# Fitting a minibinder to a Sordariomycetes DUF7053 protein

The binder covers a largely hydrophobic surface on a DUF7053 domain-containing protein from Sordariomycetes, spanning strands, loops and one side of a helix. All structures here are models, and every verdict on binding comes from calculation rather than experiment.

Target sequence: MSFLTNTQHLLHRTPLPSCTTLGSAVSMLQDHSFFFECNPHTVSFSLLDSPPSTTPPDPPLPSSISPVNPTQSYTATDVVHTLPAGLWDSKVISTYEFTDLERGVLVRIRSPMGIVMDTVWTIQSEGDGLVLVEDITIRCSRLLIGVVKGTCEDGWGPIHEKMVGRLKRELEGEVV

Starting binder, 78 residues: DDFEEELFEEVEELLEDLLEEFEDNEFLRFFVRRFLKVVKKYFKDNIDHDDDDEDEFLRYLQKEMKKFYKLIFGVPNN

Predicted structure:
């Protein structure tokens, strides 16, 4: 069993616009509906009354995680068009567990084929500015680790751009 | 051979779990069966090969699983 599962770590860092406040950036990360908005394929999400059961249970999160709110679990439905003209669309259902942190958010995502991703998003100080840090742990079959890692590496830039864009609009006085 | 057999069994288990997750969707079932047929043929053709073929078989399966994943889930080029 453990021989069949691989773990991969990814780290992405994006400097935030100058004059961005810690409070504004953290509030953005804790806006769960905005988090789903950053994924263009998600068509719906709904809050669950209780987290779904997992088999086997996921490992506990590191003790360095300092939750500030109870974990909220969602299901999200993505629609992926695999053939032109809607000839074949896949509905992908994943679960998302959001745990707000003092300076960010932890998101545990469970996707089909036994893929589990723990993504820790934090706002960190670096010099006189702020940096968005995304720390990803991927757990899945060794047969899937390459495609999952590749998807994350292809997708993180546009997601970080949407987050930076929201913060820029807030600095300009626009409604987000 | 034990390594390759374990890899093939892992493929079967992943795809059987996938079919269960999607309530045995007819289109998904068609693509799963076609995929297993291709992989099974490759496995039979290469079960007796020598030496460092373990890495080659793993890379083959990773390549085929990537194609299958993209076919079913349509990984975007964002």

Initially, binder helix 1 runs past target Ser141, Arg142 and Leu143 toward Pro112 and Met113. Helix 2 reaches target Trp88, while helix 3 lies across target Leu143, Leu144, Val147 and Ile115. Each mutant is compared with the parent, meaning the best design so far.

## 1. F27Y, Y69W, L71N

This mutant is predicted to bind much more weakly. Binder Tyr27 adds target Pro84 and Leu87 to its Trp88 contact, but binder Trp69 trades target Ile115 for Met113 and Leu144. Binder Phe22 and Phe73 both lose target Pro112. The larger indole may disturb neighboring packing, though its effect is not isolated.

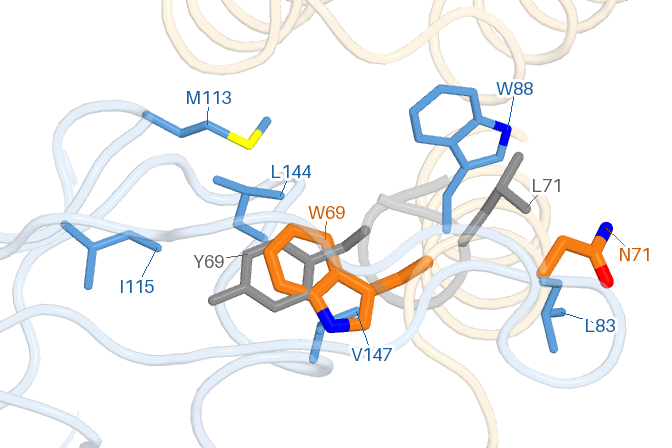
Y69W and L71N near target Trp88, Met113, Ile115 and Val147, with old side chains gray, new ones orange and target residues blue. Throughout, dashed lines are the polar contacts of just the one model drawn; the description keeps to bonds found in a majority of the models.

## 2. F27A, F31G, I72V

Predicted affinity is lower. Binder Ala27 still touches target Trp88, while binder Val72 exchanges that contact for a backbone hydrogen bond to target Ser90. Binder position 31 has no steady contact either way, but glycine could loosen helix 2.

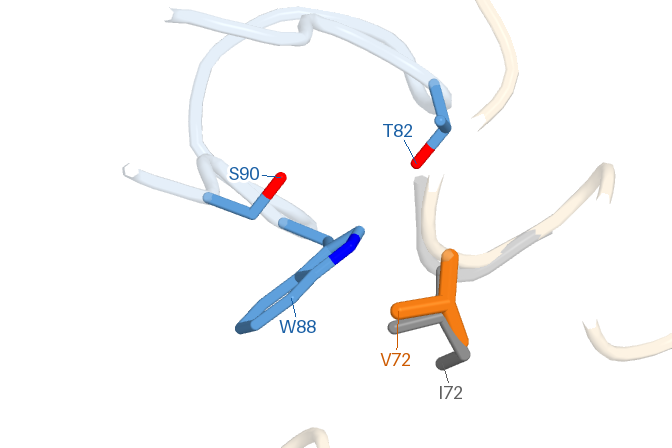
I72V with target Thr82, Trp88 and Ser90.

## 3. L15F, L58M, G74S

These replacements are predicted to weaken binding. Binder Phe15 and Met58 settle against target Met113 and Arg142, respectively, where the leucines only grazed. However, binder Glu10 loses its salt bridge to Arg142, and binder Phe22 leaves target Pro112. The new packing apparently does not compensate.

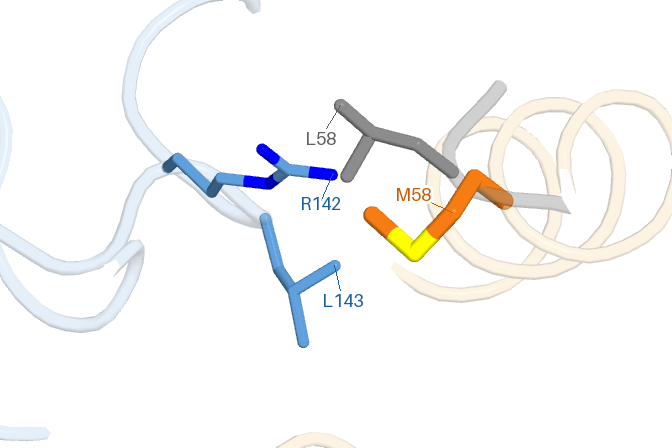
L58M with target Arg142 and Leu143.

## 4. V11A, K70R, P76S

The modelled interface improves, and this mutant replaces the starting design as parent. All three new residues merely brush the target. The gains lie along helix 3, where binder Met65, Tyr69 and Phe73 pick up target Leu143, Val148 and Ile115, respectively. Trimming binder Val11 beside Leu143 may let that helix settle closer.

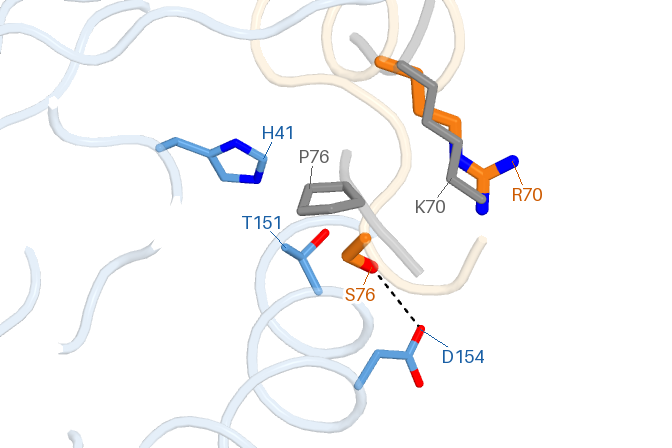
P76S and K70R with target His41, Thr151 and Asp154.

## 5. F22Q, F27K, L28I

Predicted affinity is essentially unchanged, so the parent stays. Binder Lys27 lies against target Trp88 as phenylalanine did, presumably using its hydrocarbon stem. Binder Gln22 gives up target Pro112, and binder Tyr69 and Phe73 lose their recent gains, while binder Phe68 finds target Met113.

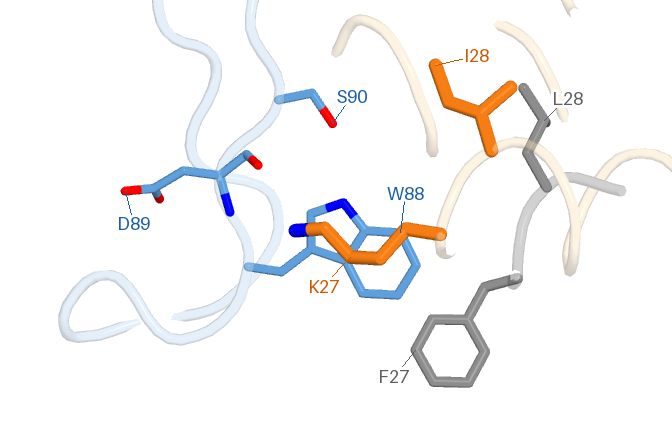
F27K and L28I with target Trp88, Asp89 and Ser90.

## 6. E6D, Q62M, S76N

This combination is predicted to destabilize the complex severely. In helix 3, binder Met62 still packs against target Leu143 but cannot reproduce the glutamine's hydrogen bond to the target Arg142 backbone. That is a plausible cause, although binder Phe73 also loses target Ile115, and binder positions 6 and 76 lose their faint contacts.

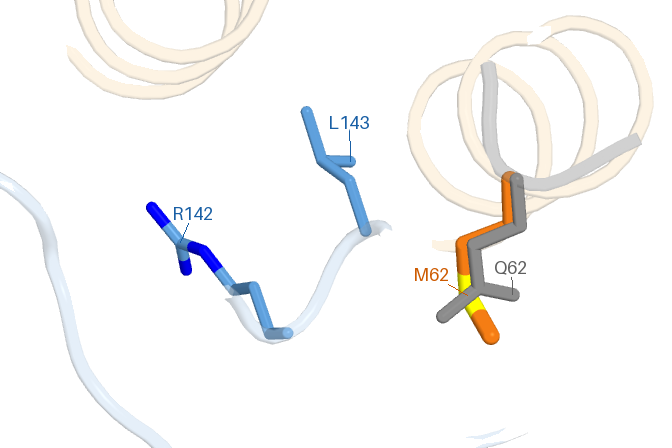
Q62M with target Arg142 and Leu143.

## 7. E13P, L14Q, Y69F

The modelled interface deteriorates sharply, with no reliable placement of the binder. Proline probably disrupts helix 1, and glutamine puts a polar group where binder Leu14 covered target Leu143 and Leu144. Binder position 69 also loses its hydroxyl. Their contributions cannot be separated.

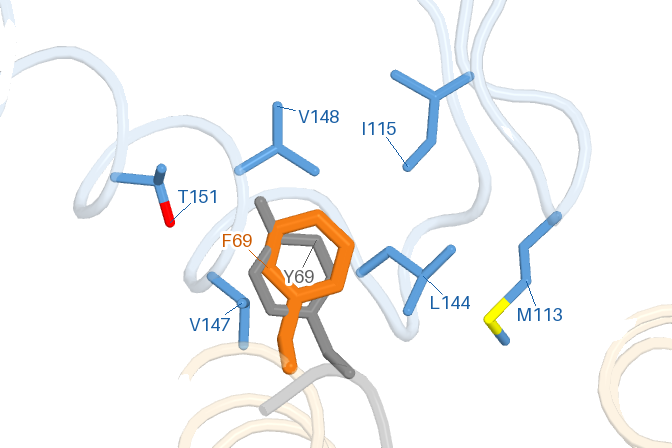
Y69F with target Met113, Ile115, Val147, Val148 and Thr151.

## 8. L7A, L71Y, G74M

Predicted affinity is far lower, and the binder shifts position. Binder Ala7 loses the leucine's packing against target Arg142, and binder Tyr71 no longer rests on target Trp88. Helix 1 makes new contacts with the target's N-terminus, but binder Glu10 loses its salt bridge and binder Tyr69 leaves target Ile115.

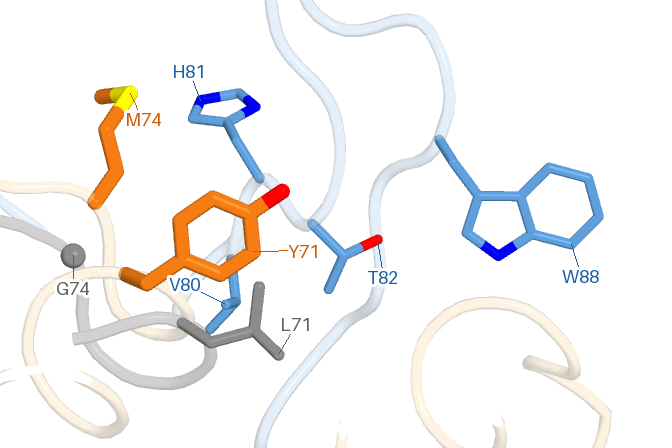
L71Y and G74M with target Val80, His81, Thr82 and Trp88.

## 9. K66A, F68A, I72V

This mutant is predicted to bind more tightly and becomes the parent. Binder Ala66 retains target Val147, while Ala68 and Val72 touch the target only lightly. Binder Tyr69 gains target Met113 and binder Phe27 gains target Thr82, although binder Leu14 loses some packing. Less bulk may help helix 3 fit, but I72V also appeared in the weaker-predicted mutant 2, so it cannot simply take the credit.

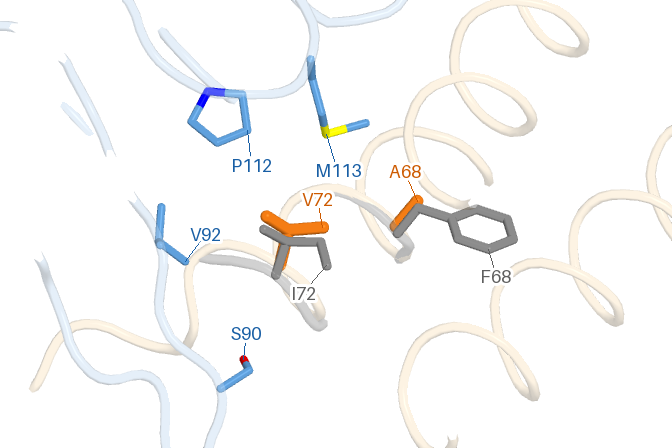
I72V and F68A with target Ser90, Val92, Pro112 and Met113.

## 10. F27W, L61M, A66F

The trio is predicted to destabilize the complex. Binder Trp27 loses target Thr82, and binder Met61 only skims target Leu143. Binder Tyr69 gains a hydrogen bond to target Thr151 but leaves Met113, Ile115 and Val148. Bulky binder Phe66, still on target Val147, may prop helix 3 away from that patch.

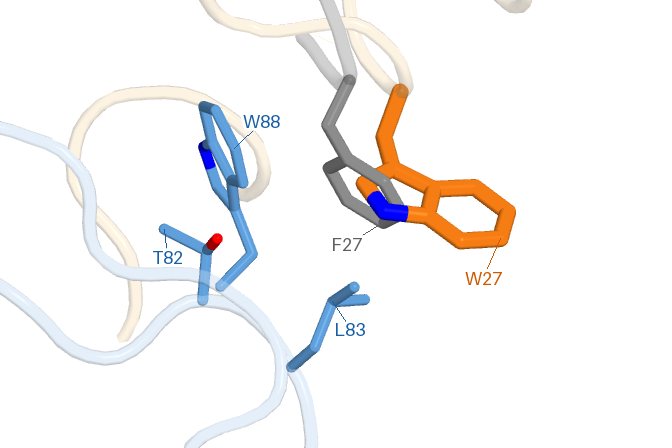
F27W with target Thr82, Leu83 and Trp88.

## 11. A11M, A66L, R70I

Binding is predicted to weaken greatly, and no dependable docked arrangement emerges. The binder's alanines sat beside target Leu143 and Val147, so larger residues might crowd them. Yet the starting design accommodated valine and lysine there, so shape or the loss of binder Arg70 may also matter.

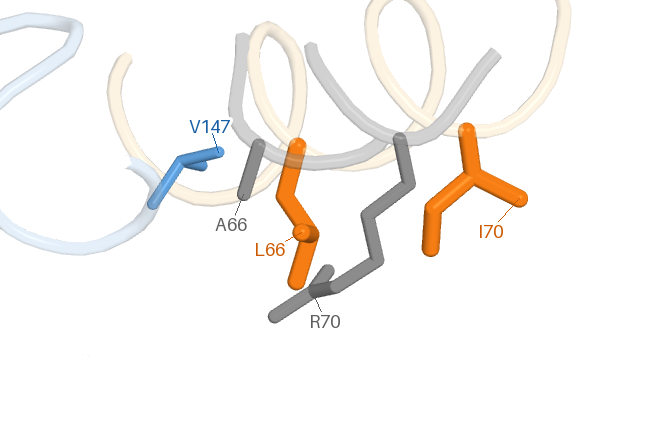
A66L and R70I with target Val147.

## 12. F27K, F31E, N46K

These replacements are predicted to stabilize the complex and are carried forward. In helix 2, binder Lys27 keeps target Trp88 and hydrogen-bonds to the target Leu87 backbone. Binder Glu31 now also packs against Trp88, while Lys46 makes no steady contact. Binder Leu14 regains target Ser141 and Leu143, and binder Glu21 bonds to the target Met113 backbone.

Long, charged side chains may suit this edge by covering the indole while keeping their tips in polar surroundings. F27K was also in the neutral mutant 5, so context seems to matter.

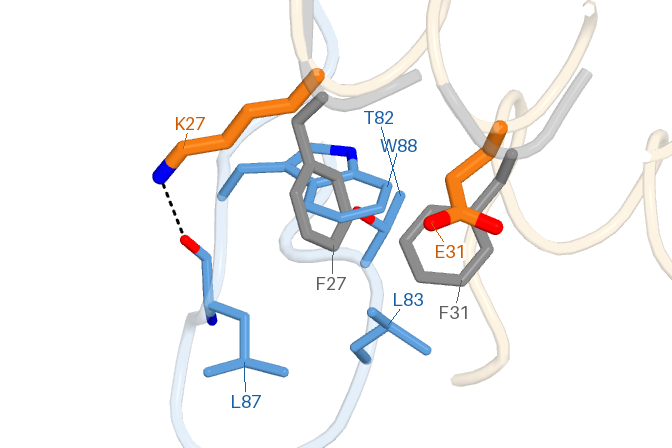
F27K and F31E with target Thr82, Leu83, Leu87 and Trp88.

## 13. L14Y, L61W, L71F

Predicted affinity drops steeply, leaving the binding mode unresolved. In the parent, binder Leu14 and Leu61 both meet target Leu143, and binder Leu71 meets target Trp88. Aromatic rings may be too large for these spaces, especially with two converging on Leu143.

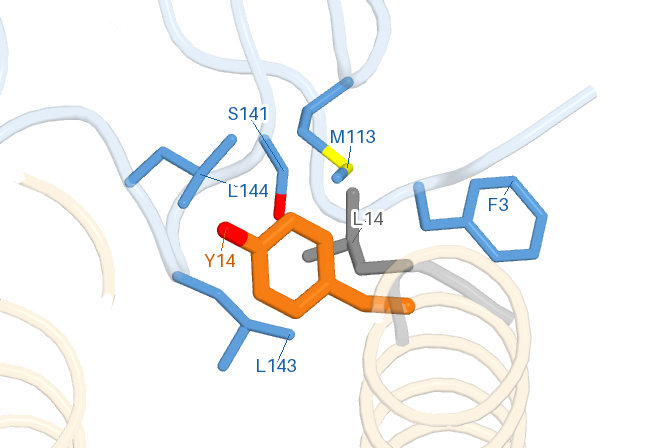
L14Y with target Phe3, Met113, Ser141, Leu143 and Leu144.

## 14. E6A, E21S, L58E

The modelled interface neither improves nor deteriorates appreciably, and the parent is kept. Binder positions 6 and 10 lose their salt bridges to target Arg142, but binder Glu58 forms one from helix 3, possibly compensating. Binder Ser21 keeps target Pro112 while dropping the hydrogen bond to target Met113.

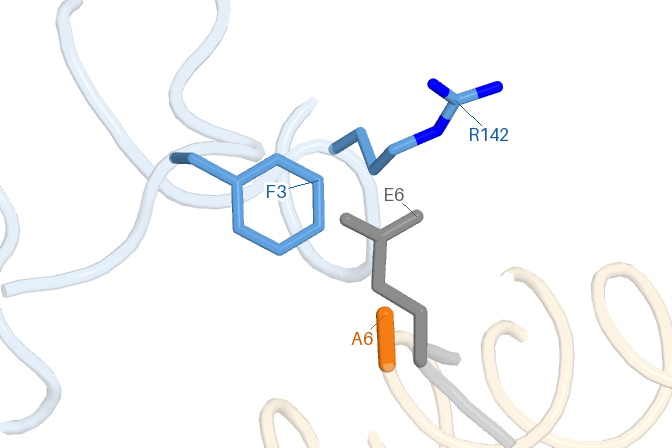
E6A with target Phe3 and Arg142.

## 15. L61R, Q62S, R70Q

This mutant is predicted to bind far more weakly, and its orientation cannot be established. Binder Arg61 introduces positive charge where leucine covered target Leu143, next to Arg142. Binder Ser62 is probably too short for the glutamine's hydrogen bond to the target backbone. Either could contribute, as could R70Q.

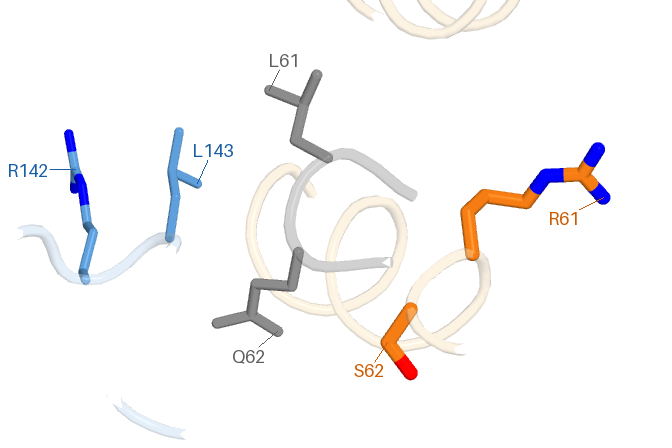
Q62S and L61R with target Arg142 and Leu143, the mutant overlaid on the parent's pose.

## 16. E10I, L18V, E21Q

Predicted affinity holds about level, so the parent remains. Binder Ile10 exchanges polar bonds to target Ser141 and Arg142 for packing on target Leu4, while keeping Leu143. Binder Val18 and Gln21 preserve their predecessors' contacts. New backbone hydrogen bonds from binder Leu71 and Gly74 to target Trp88 and Ser90 may offset the losses.

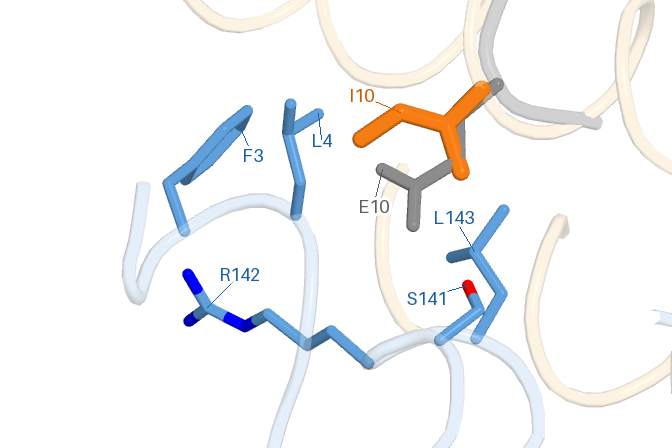
E10I with target Phe3, Leu4, Ser141, Arg142 and Leu143.

## What this target wants

Mutant 12 is the best overall, with a confidently modelled interface and much higher predicted affinity than the start. It carries V11A, F27K, F31E, N46K, K66A, F68A, K70R, I72V and P76S.

Final binder: DDFEEELFEEAEELLEDLLEEFEDNEKLRFEVRRFLKVVKKYFKDKIDHDDDDEDEFLRYLQKEMAKAYRLVFGVSNN

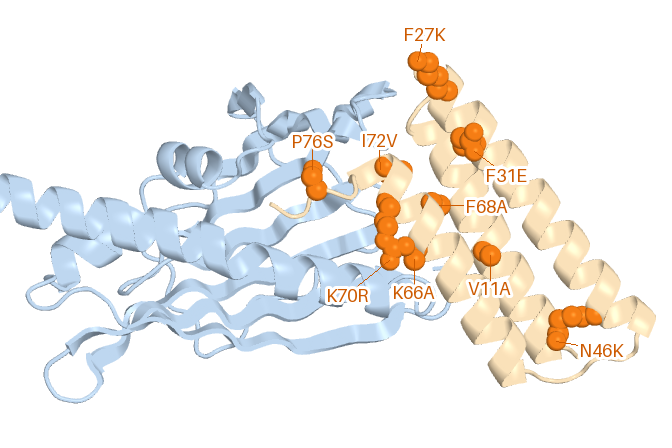
The final complex, with the target pale blue, the binder pale orange and side chains that differ from the start as orange spheres.

Because replacements came in groups, individual preferences are inferences. Around target Leu143, the predictions favor leucines at binder positions 14 and 61, supported by Met65, with binder Gln62 bonding to the target Arg142 backbone. The Arg142 side chain suits a nearby acid, though apparently not at one fixed position.

The models also favor binder Tyr69 and Phe73 over the hydrophobic patch around target Met113 and Ile115, with small residues at binder positions 11, 66, 68 and 72. At target Trp88, they favor binder Leu71 together with the long, polar Lys27 and Glu31.

The predictions argue against aromatic bulk at binder positions 14, 61, 66 and 71, polar residues in place of the leucines covering target Leu143, loss of the binder Gln62 amide, and proline or glycine inside the helices.